Designing a nanobody against a Pseudomonas HPt domain-containing protein

The target is an HPt domain-containing protein from an unclassified Pseudomonas: MDSFFRYAQYHDVIFPDGMGDSKRLVAGFKGAECAVSAVKYLARGDRGRLLMFIQQVRSVNRSDVDVLLAAVDARDRIWVAKCAHKILGSAGVFKYESLVKHCGFMESACVNESWVVLVELSKRIKWLICQLDKSLAVLIAEEN

The starting nanobody, numbered sequentially along its chain, is: EVQLVESGGGLVQAGGSLRLSCVASGITISSNWMAWYRQPPGNERDWVATIYGDRIAYADSVKGRFTVSRDNAKNTLYLQMNSLEPEDTATYYCWDNDNGIWGQGTLVTVSS

Modelled complex:
Amino acid sequence: MDSFFRYAQYHDVIFPDGMGDSKRLVAGFKGAECAVSAVKYLARGDRGRLLMFIQQVRSVNRSDVDVLLAAVDARDRIWVAKCAHKILGSAGVFKYESLVKHCGFMESACVNESWVVLVELSKRIKWLICQLDKSLAVLIAEEN
Amino acid sequence: EVQLVESGGGLVQAGGSLRLSCVASGITISSNWMAWYRQPPGNERDWVATIYGDRIAYADSVKGRFTVSRDNAKNTLYLQMNSLEPEDTATYYCWDNDNGIWGQGTLVTVSS
């Protein structure tokens, strides 16, 4: 089993060197771009529905991250896997593919991977959700 | 009919305590992923605490002051709130994640 190698592949995607901030911002934006589009599509051009969906998505994402981090802090592999599965389901609905892949890997990693790996995965998942949250906040400002 | 009904809110002075109840009917919540949320006036709904089996997590802002518990015989979720501060003023909601159901909320007002 080469779980560390699979984790390293995700990690390498996250941390290009040098001017990685601009490339990371573009890649992070591309990763969140499909989720923003999915929210807009579900709203079907209704501004009130769009704002309601955005607020619901942001609220759920914030709580899901906080619960995931609590489970990691408690070193509870069963709970971590449950949290990752929950986030994966939400990310799949919005086609946030990078988040889906990270949550899927975290769920599998809970079986045998070290807590160093699980902690780093949780930080990456938090970062991905934070990027979506920022994109949704910009969208709210534009629609007001 | 399936519903969650919160109660126990009211007006309390800073430093005081309240216990909120969330009674479930039409469903059994004994092992469900349950949560408390709160919505301060004019603000978004914020997560407060989650319970899943024996697992409990709290938001940093309430840790050490609030306690979640569940009485399976009464099909009821509790939130014990101690050392209340004015910033705890909000409508408090019970959430059943397994069934996707919100309660209607109970208002807590903390005066200085």
């Amino acid at each position: 089993m080469d779980s560390f190698f699979r984790y390293a592949q995700y990690h390498d995607v996250i941390f290009p060197d040098g001017m990685g901030d601009s490339k990371r911002l573009v890649a992070g934006f591309k990763g969140a771009e499909c989720a923003v589009s999915a929210v807009k599509y579900l709203a079907r051009g209704d501004r009130g529905r769009l704002l309601m969906f955005i607020q619901q998505v942001r609220s759920v994402n914030r709580s899901d991250v906080d619960v995931l981090l609590a489970a990691v802090d408690a070193r509870d592999r069963i709970w971590v896997a449950k949290c990752a599965h929950k986030i994966l389901g939400s990310a799949g609905v919005f086609k946030y593919e990078s988040l889906v892949k990270h949550c899927g890997f975290m769920e599998s990693a809970c079986v045998n991977e070290s807590w160093v790996v699980l902690v780093e995965l949780s930080k990456r998942i938090k970062w991905l959700i934070c990027q979506l949250d920022k994109s949704l906040a910009v969208l709210i400002a534009e629609e007001n | 009919e399936v519903q969650l009904v919160e109660s126990g809110g009211g007006l309390v002075q800073a430093g005081g305590s309240l216990r909120l109840s969330c009674v479930a009917s039409g469903i059994t919540i004994s092992s469900n992923w349950m949560a408390w949320y709160r919505q301060p006036p004019g603000n978004e709904r914020d997560w407060v605490a989650t319970i899943y089996g024996d697992r409990i997590a709290y938001a940093d802002s309430v840790k050490g002051r609030f306690t979640v518990s569940r009485d399976n015989a009464k099909n009821t979720l509790y939130l014990q709130m101690n050392s209340l501060e004015p910033e705890d003023t909000a409508t408090y909601y019970c959430w059943d994640n397994d069934n996707g159901i919100w309660g209607q909320g109970t208002l807590v007002t903390v005066s200085s």

Every structure and every change in binding described here is computed by a model, not measured.

1. Q: What does Y52R do in the binder's CDR2 loop? A: It makes a far poorer predicted binder, so the starting design stays as the reference. Binder Y52 rests against target K82, whereas the arginine variant cannot be placed on the target with confidence. A positive charge facing a lysine is a plausible cause.

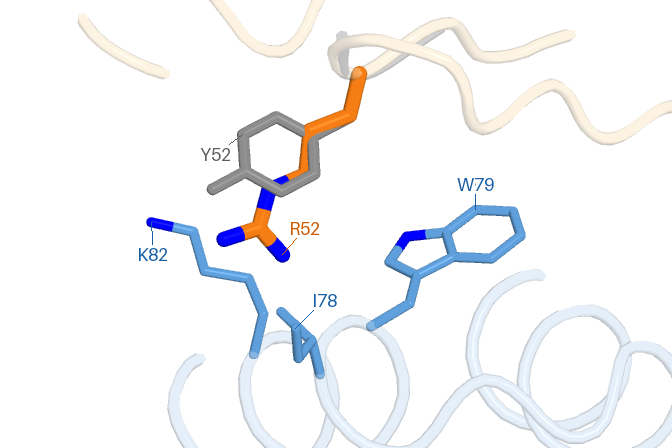
Y52R laid onto the earlier pose, with the old side chain gray, the new one orange, and target I78, W79 and K82 blue. These views use one predicted model apiece and draw its polar contacts as dashes; the discussion ignores those that don't recur across predictions.

2. Q: How does R55H, in the same loop, fare? A: It comes out far behind in the prediction and is dropped. Binder R55 forms a salt bridge with target D76 and lies against I78 and W79. With histidine, no reliable pose emerges, probably because this shorter, mostly neutral side chain replaces neither the reach nor the charge.

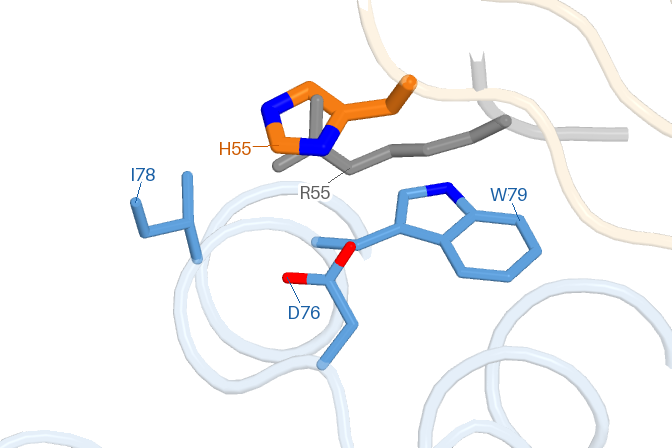
R55H beside target D76, I78 and W79.

3. Q: What about N97D in CDR3? A: It is predicted to be harmless but no real help, and the reference is unchanged. Binder N97 only grazes target K86, while aspartate sits against it and forms a salt bridge. The cost of stripping water from the charges may cancel what their pairing gains.

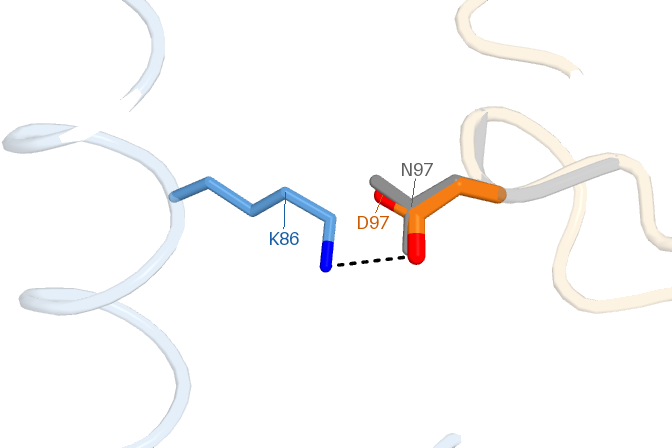
N97D and target K86, with the old binder laid onto the new pose.

4. Q: What happens when Y52D puts an acid in CDR2? A: The variant is a better predicted binder and becomes the reference. Where tyrosine simply leaned on target K82, aspartate forms a salt bridge with it and hydrogen bonds to target W79. Complementing the lysine while engaging the tryptophan seems to suit this site.

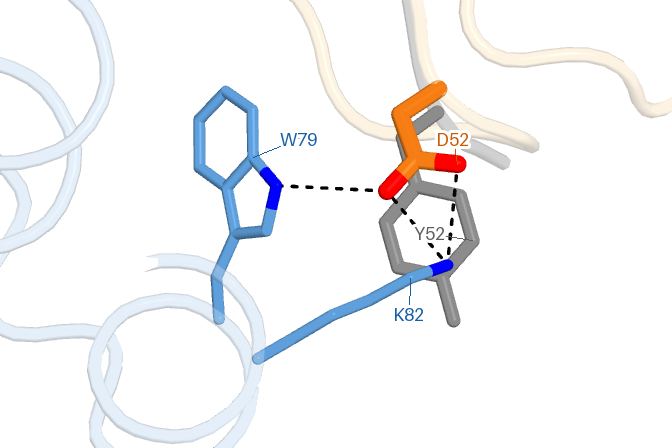
Y52D with target W79 and K82.

5. Q: What follows from removing a CDR3 side chain with N97G? A: The variant is much less likely to bind, by the model, and is set aside. In the current reference, binder N97 hydrogen bonds to target K86. Glycine cannot make that side-chain bond and may also loosen the loop, either of which could explain why no convincing complex forms.

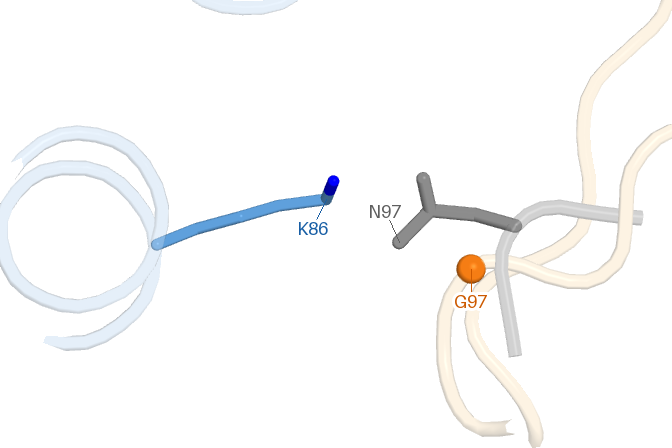
N97G near target K86.

6. Q: How does A57K, in CDR2, compare with the reference? A: It is predicted to be very harmful, so alanine stays. The small binder A57 sits against target W79, and with lysine the model finds no dependable arrangement. A long, charged side chain probably fits badly in this spot.

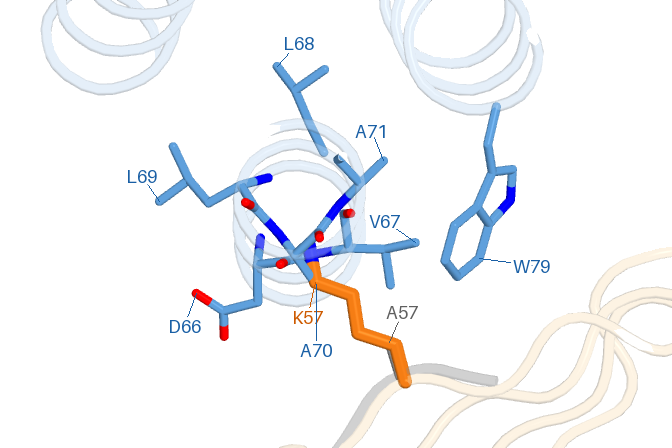
A57K laid onto the earlier pose, near target residues including V67, A70 and W79.

7. Q: What if D52W exchanges the acid for a large aromatic ring? A: It comes out far ahead in the prediction and is the new reference. Binder W52 gives up the salt bridge and hydrogen bond but lies against target I78, W79 and K82. Elsewhere, binder Y37 loses its packing against target S63. The broad nonpolar contact, which could include the lysine's hydrocarbon stem, apparently outweighs these losses.

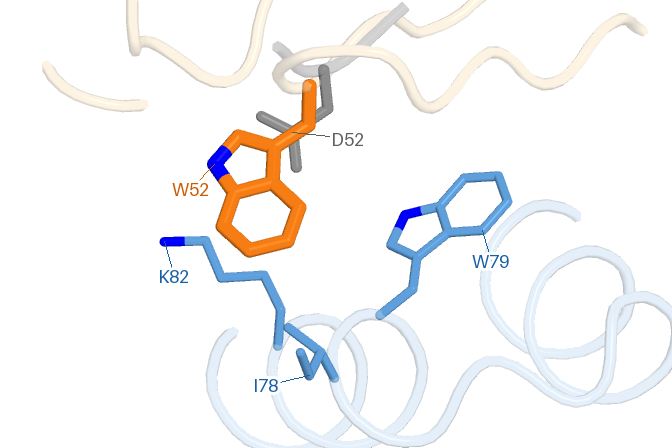
D52W with target I78, W79 and K82.

8. Q: What is the joint effect of W52S+R55H+N97Q? A: The result is a far poorer predicted binder, and none of the substitutions is kept. In the reference, binder W52 covers target I78, W79 and K82, binder R55 pairs with target D76, and binder N97 touches target K86. The variant has no trustworthy pose. R55H was damaging alone in the starting design, but the blame cannot be divided here.

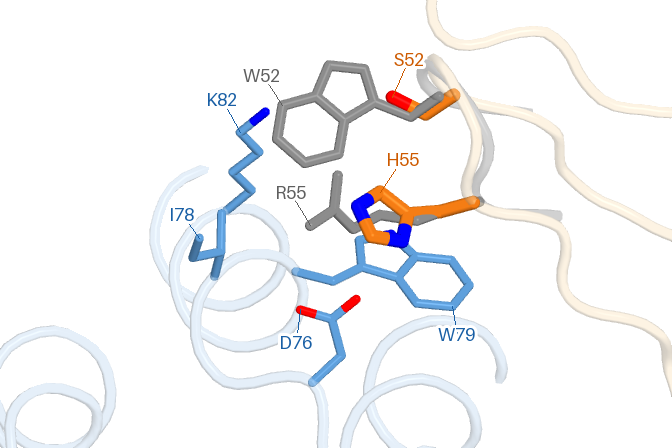
R55H and W52S with target D76, I78, W79 and K82.

9. Q: What does W33Q do in CDR1? A: It falls behind in the prediction, leaving the reference as it is. Binder W33 contacts target V67, K82, C83 and K86, while glutamine keeps V67 and K82 and adds a hydrogen bond to W79. The pose shifts: binder Y37 gains a hydrogen bond to target D66, but binder E44 loses its salt bridge to target R58, and binder R45 its backbone bond to target S59. The new contacts seem not to repay the lost ones.

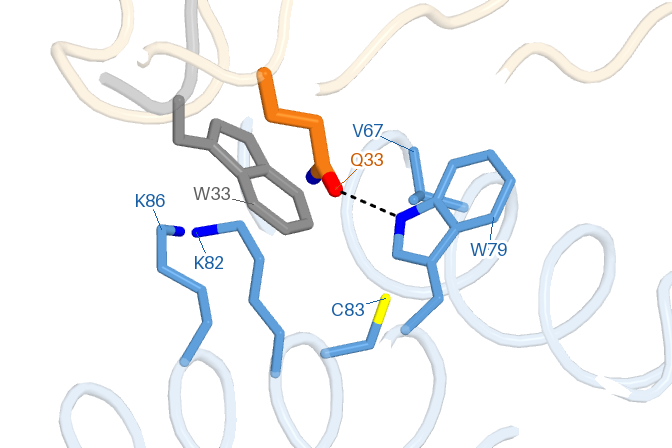
W33Q with target V67, W79, K82, C83 and K86.

10. Q: And W33Q+W52D+G100I, which alters all three CDRs? A: This variant is more likely to bind, by the model, and all three substitutions carry forward in the new reference. Binder G100 had no steady contact, but I100 nestles against target S3, F5, Q56 and V60. Binder Q33 keeps only target V67, and binder D52 regains its bonds to target W79 and K82. In the shifted pose, binder Y37 and the R45 backbone hydrogen bond to target D66 and R62 respectively, and the salt bridge to target R58 is lost. Since Q33 and D52 each trailed tryptophan when compared singly, the new hydrophobic contact may be compensating, but no variant isolates G100I.

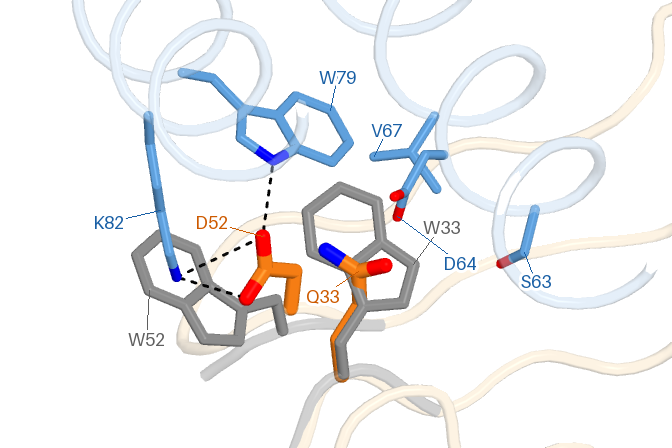
W33Q and W52D near target V67, W79 and K82, with the old binder laid onto the new pose.

11. Q: Where does A57M leave the design? A: Far behind in the prediction, so it is not adopted. Methionine keeps alanine's contact with target W79 and also reaches target A70, so the contacts do not explain the drop. Taken with A57K, it suggests that binder position 57 has little room for a long side chain, charged or not.

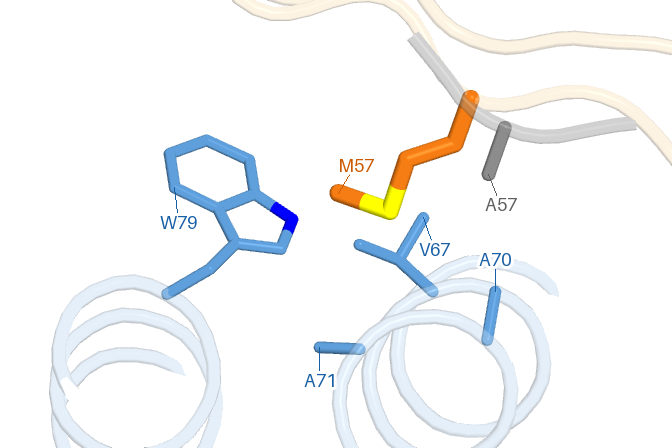
A57M with target V67, A70, A71 and W79.

12. Q: What happens when D52Y restores the original tyrosine? A: The substitution is predicted to be very harmful, and D52 stays. Tyrosine touches and hydrogen bonds to target K82, but the salt bridge and the contacts with target W79 disappear. Binder I100 also slips away from target S3 and F5. As in variant 4, engaging both W79 and K82 appears to matter.

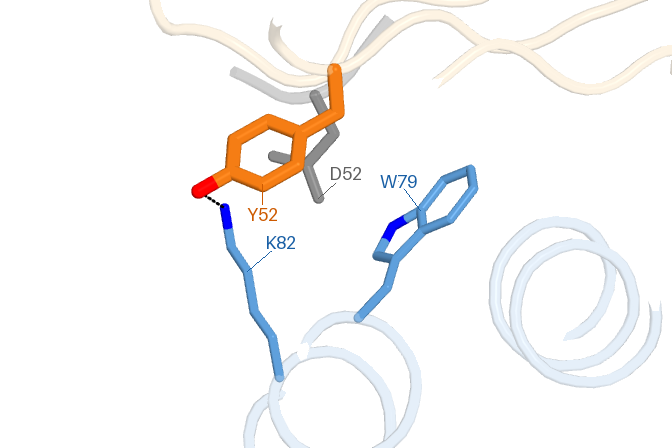
D52Y with target W79 and K82.

13. Q: How does D52I fare at the same position? A: It gives a much poorer predicted binder and is discarded. Isoleucine cannot reproduce aspartate's hydrogen bond to target W79 or its salt bridge to K82, and the binder's placement becomes uncertain. Tryptophan did well here in an earlier background, so shape and reach probably count for more than hydrophobicity alone.

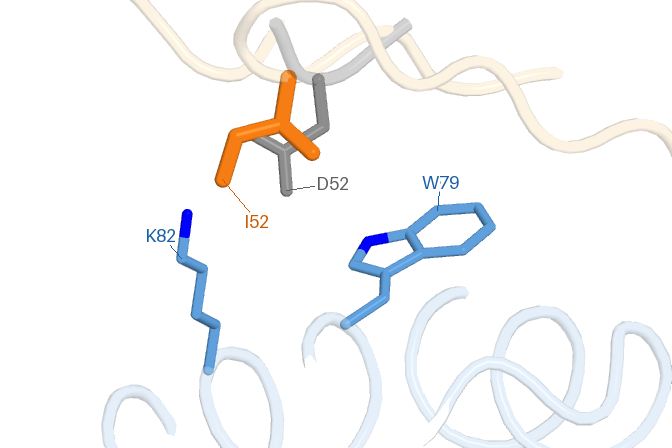
D52I with target W79 and K82.

14. Q: What does swapping isomers with I100L do in CDR3? A: The prediction is about level, and the reference keeps isoleucine. Leucine holds on to target V60 but loses S3, F5 and Q56. Meanwhile, binder N97 gains a hydrogen bond to target S63, and binder D60 is no longer close to the like-charged target D73. Either these changes offset one another or V60 is the contact that matters most.

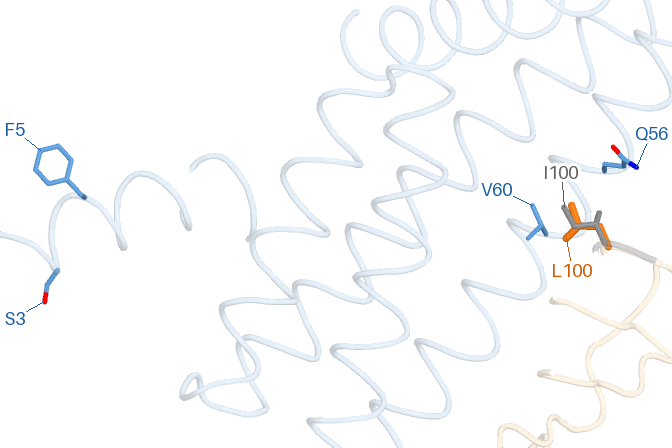
I100L with target S3, F5, Q56 and V60.

15. Q: What about W95D, also in CDR3? A: By the model, the variant is far less likely to bind, so tryptophan remains. Binder W95 lies across target S59, V60 and S63 and hydrogen bonds to S63. Aspartate yields no credible pose, presumably because it removes a broad ring from the helix surface and leaves a charge poorly paired.

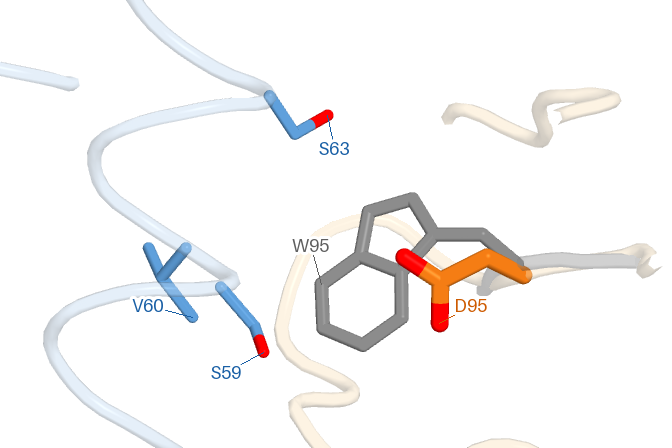
W95D laid onto the earlier pose, with target S59, V60 and S63.

16. Q: What comes of adding a charge to CDR1 with Q33E? A: It lands far behind in the prediction and is not kept. Binder Q33 rests on target V67, and although glutamate has almost the same shape, the model cannot settle on a complex. Burying an acid beside a valine, with target D64 nearby, is a likely problem.

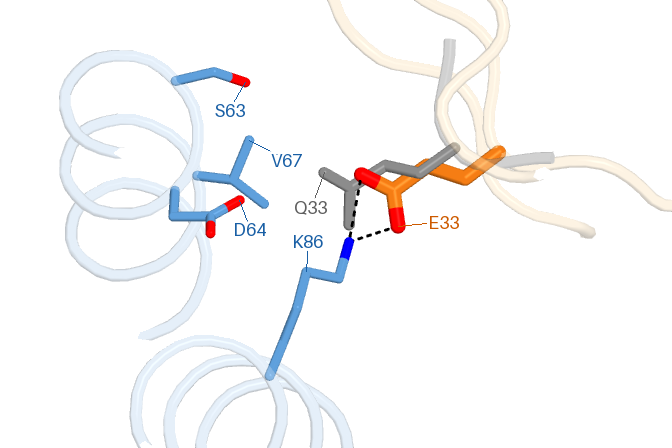
Q33E with target S63, D64, V67 and K86.

17. Q: How does Q33R+D52V+R55W compare? A: Together the substitutions are predicted to be very harmful, and the reference stands. They replace binder Q33 against target V67 and remove the charges that pair binder D52 with target K82 and binder R55 with target D76. No reliable pose results. Losing those salt bridges is a reasonable explanation, though the individual effects are not separated.

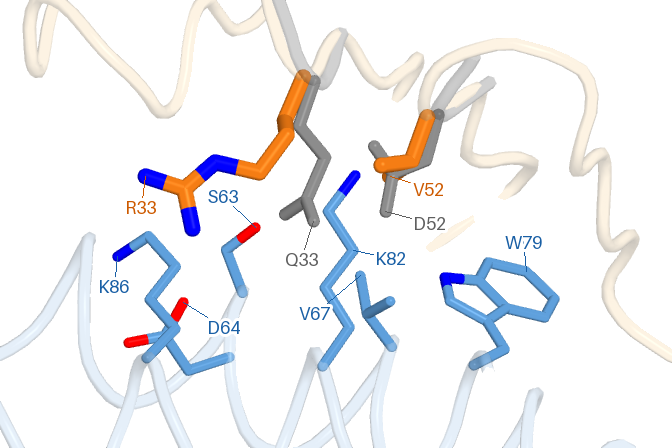
Q33R and D52V laid onto the earlier pose, near target residues including V67, W79 and K82.

18. Q: What does T50D+R55Y+N97D do? A: It makes a far poorer predicted binder and is not carried forward. In the reference, binder T50 touches target V67, binder R55 pairs with target D76, and binder N97 hydrogen bonds to target D64. The variant cannot be positioned with any certainty. Acids beside a valine and an aspartate could both hurt, as could the lost salt bridge. N97D was harmless in variant 3, but there it faced target K86.

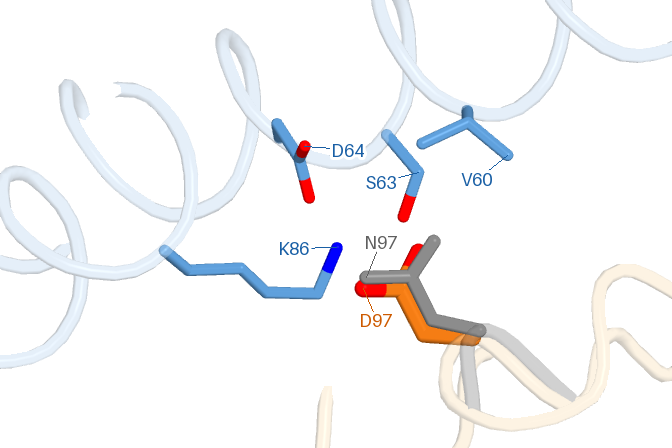
N97D laid onto the earlier pose, with target V60, S63, D64 and K86.

The best design overall is variant 10, which differs from the start by W33Q+Y52D+G100I. It is a far better predicted binder than the starting nanobody, and its interface is modelled with confidence.

Its sequence is: EVQLVESGGGLVQAGGSLRLSCVASGITISSNQMAWYRQPPGNERDWVATIDGDRIAYADSVKGRFTVSRDNAKNTLYLQMNSLEPEDTATYYCWDNDNIIWGQGTLVTVSS

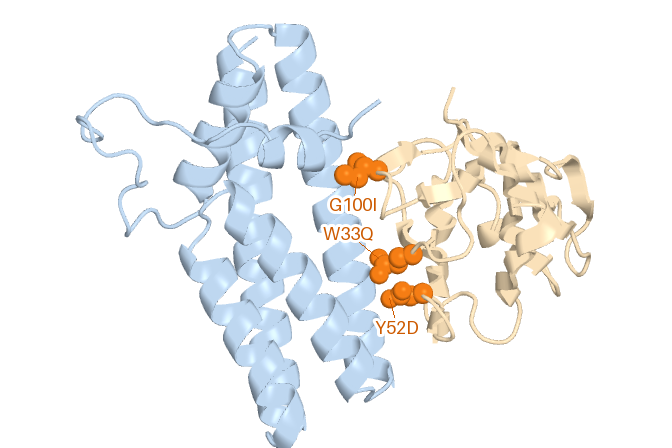
The whole final complex, with the target pale blue, the binder pale orange and the side chains that differ from the start as orange spheres.

So what does this target want from a binder? Around target D76, W79 and K82, the predictions favor a CDR2 with arginine at 55 to pair with D76, a small alanine at 57 against W79, and a residue at 52 that engages both W79 and K82. Aspartate does that with polar bonds. Tryptophan does it by packing and came out well ahead of aspartate alongside binder W33 and G100, but is untested with Q33 and I100.

Along the target helix from Q56 to A70, the predictions favor binder W95 over target S59, V60 and S63, with isoleucine or leucine at binder position 100 reaching V60. Target V67 is best met by uncharged residues, such as binder Q33 and T50, while binder N97 offers a hydrogen bond to target D64. The framework contributes contacts through binder Y37, R45, W47, K63 and W102, although no variant tests them.

The substitutions to avoid, by the model, are long side chains at binder position 57, arginine, isoleucine or tyrosine at 52, loss of the arginine at 55, glycine at 97, and acids at 33 or 95. An added contact is not enough by itself: both a new salt bridge and extra packing can appear without any predicted gain in binding.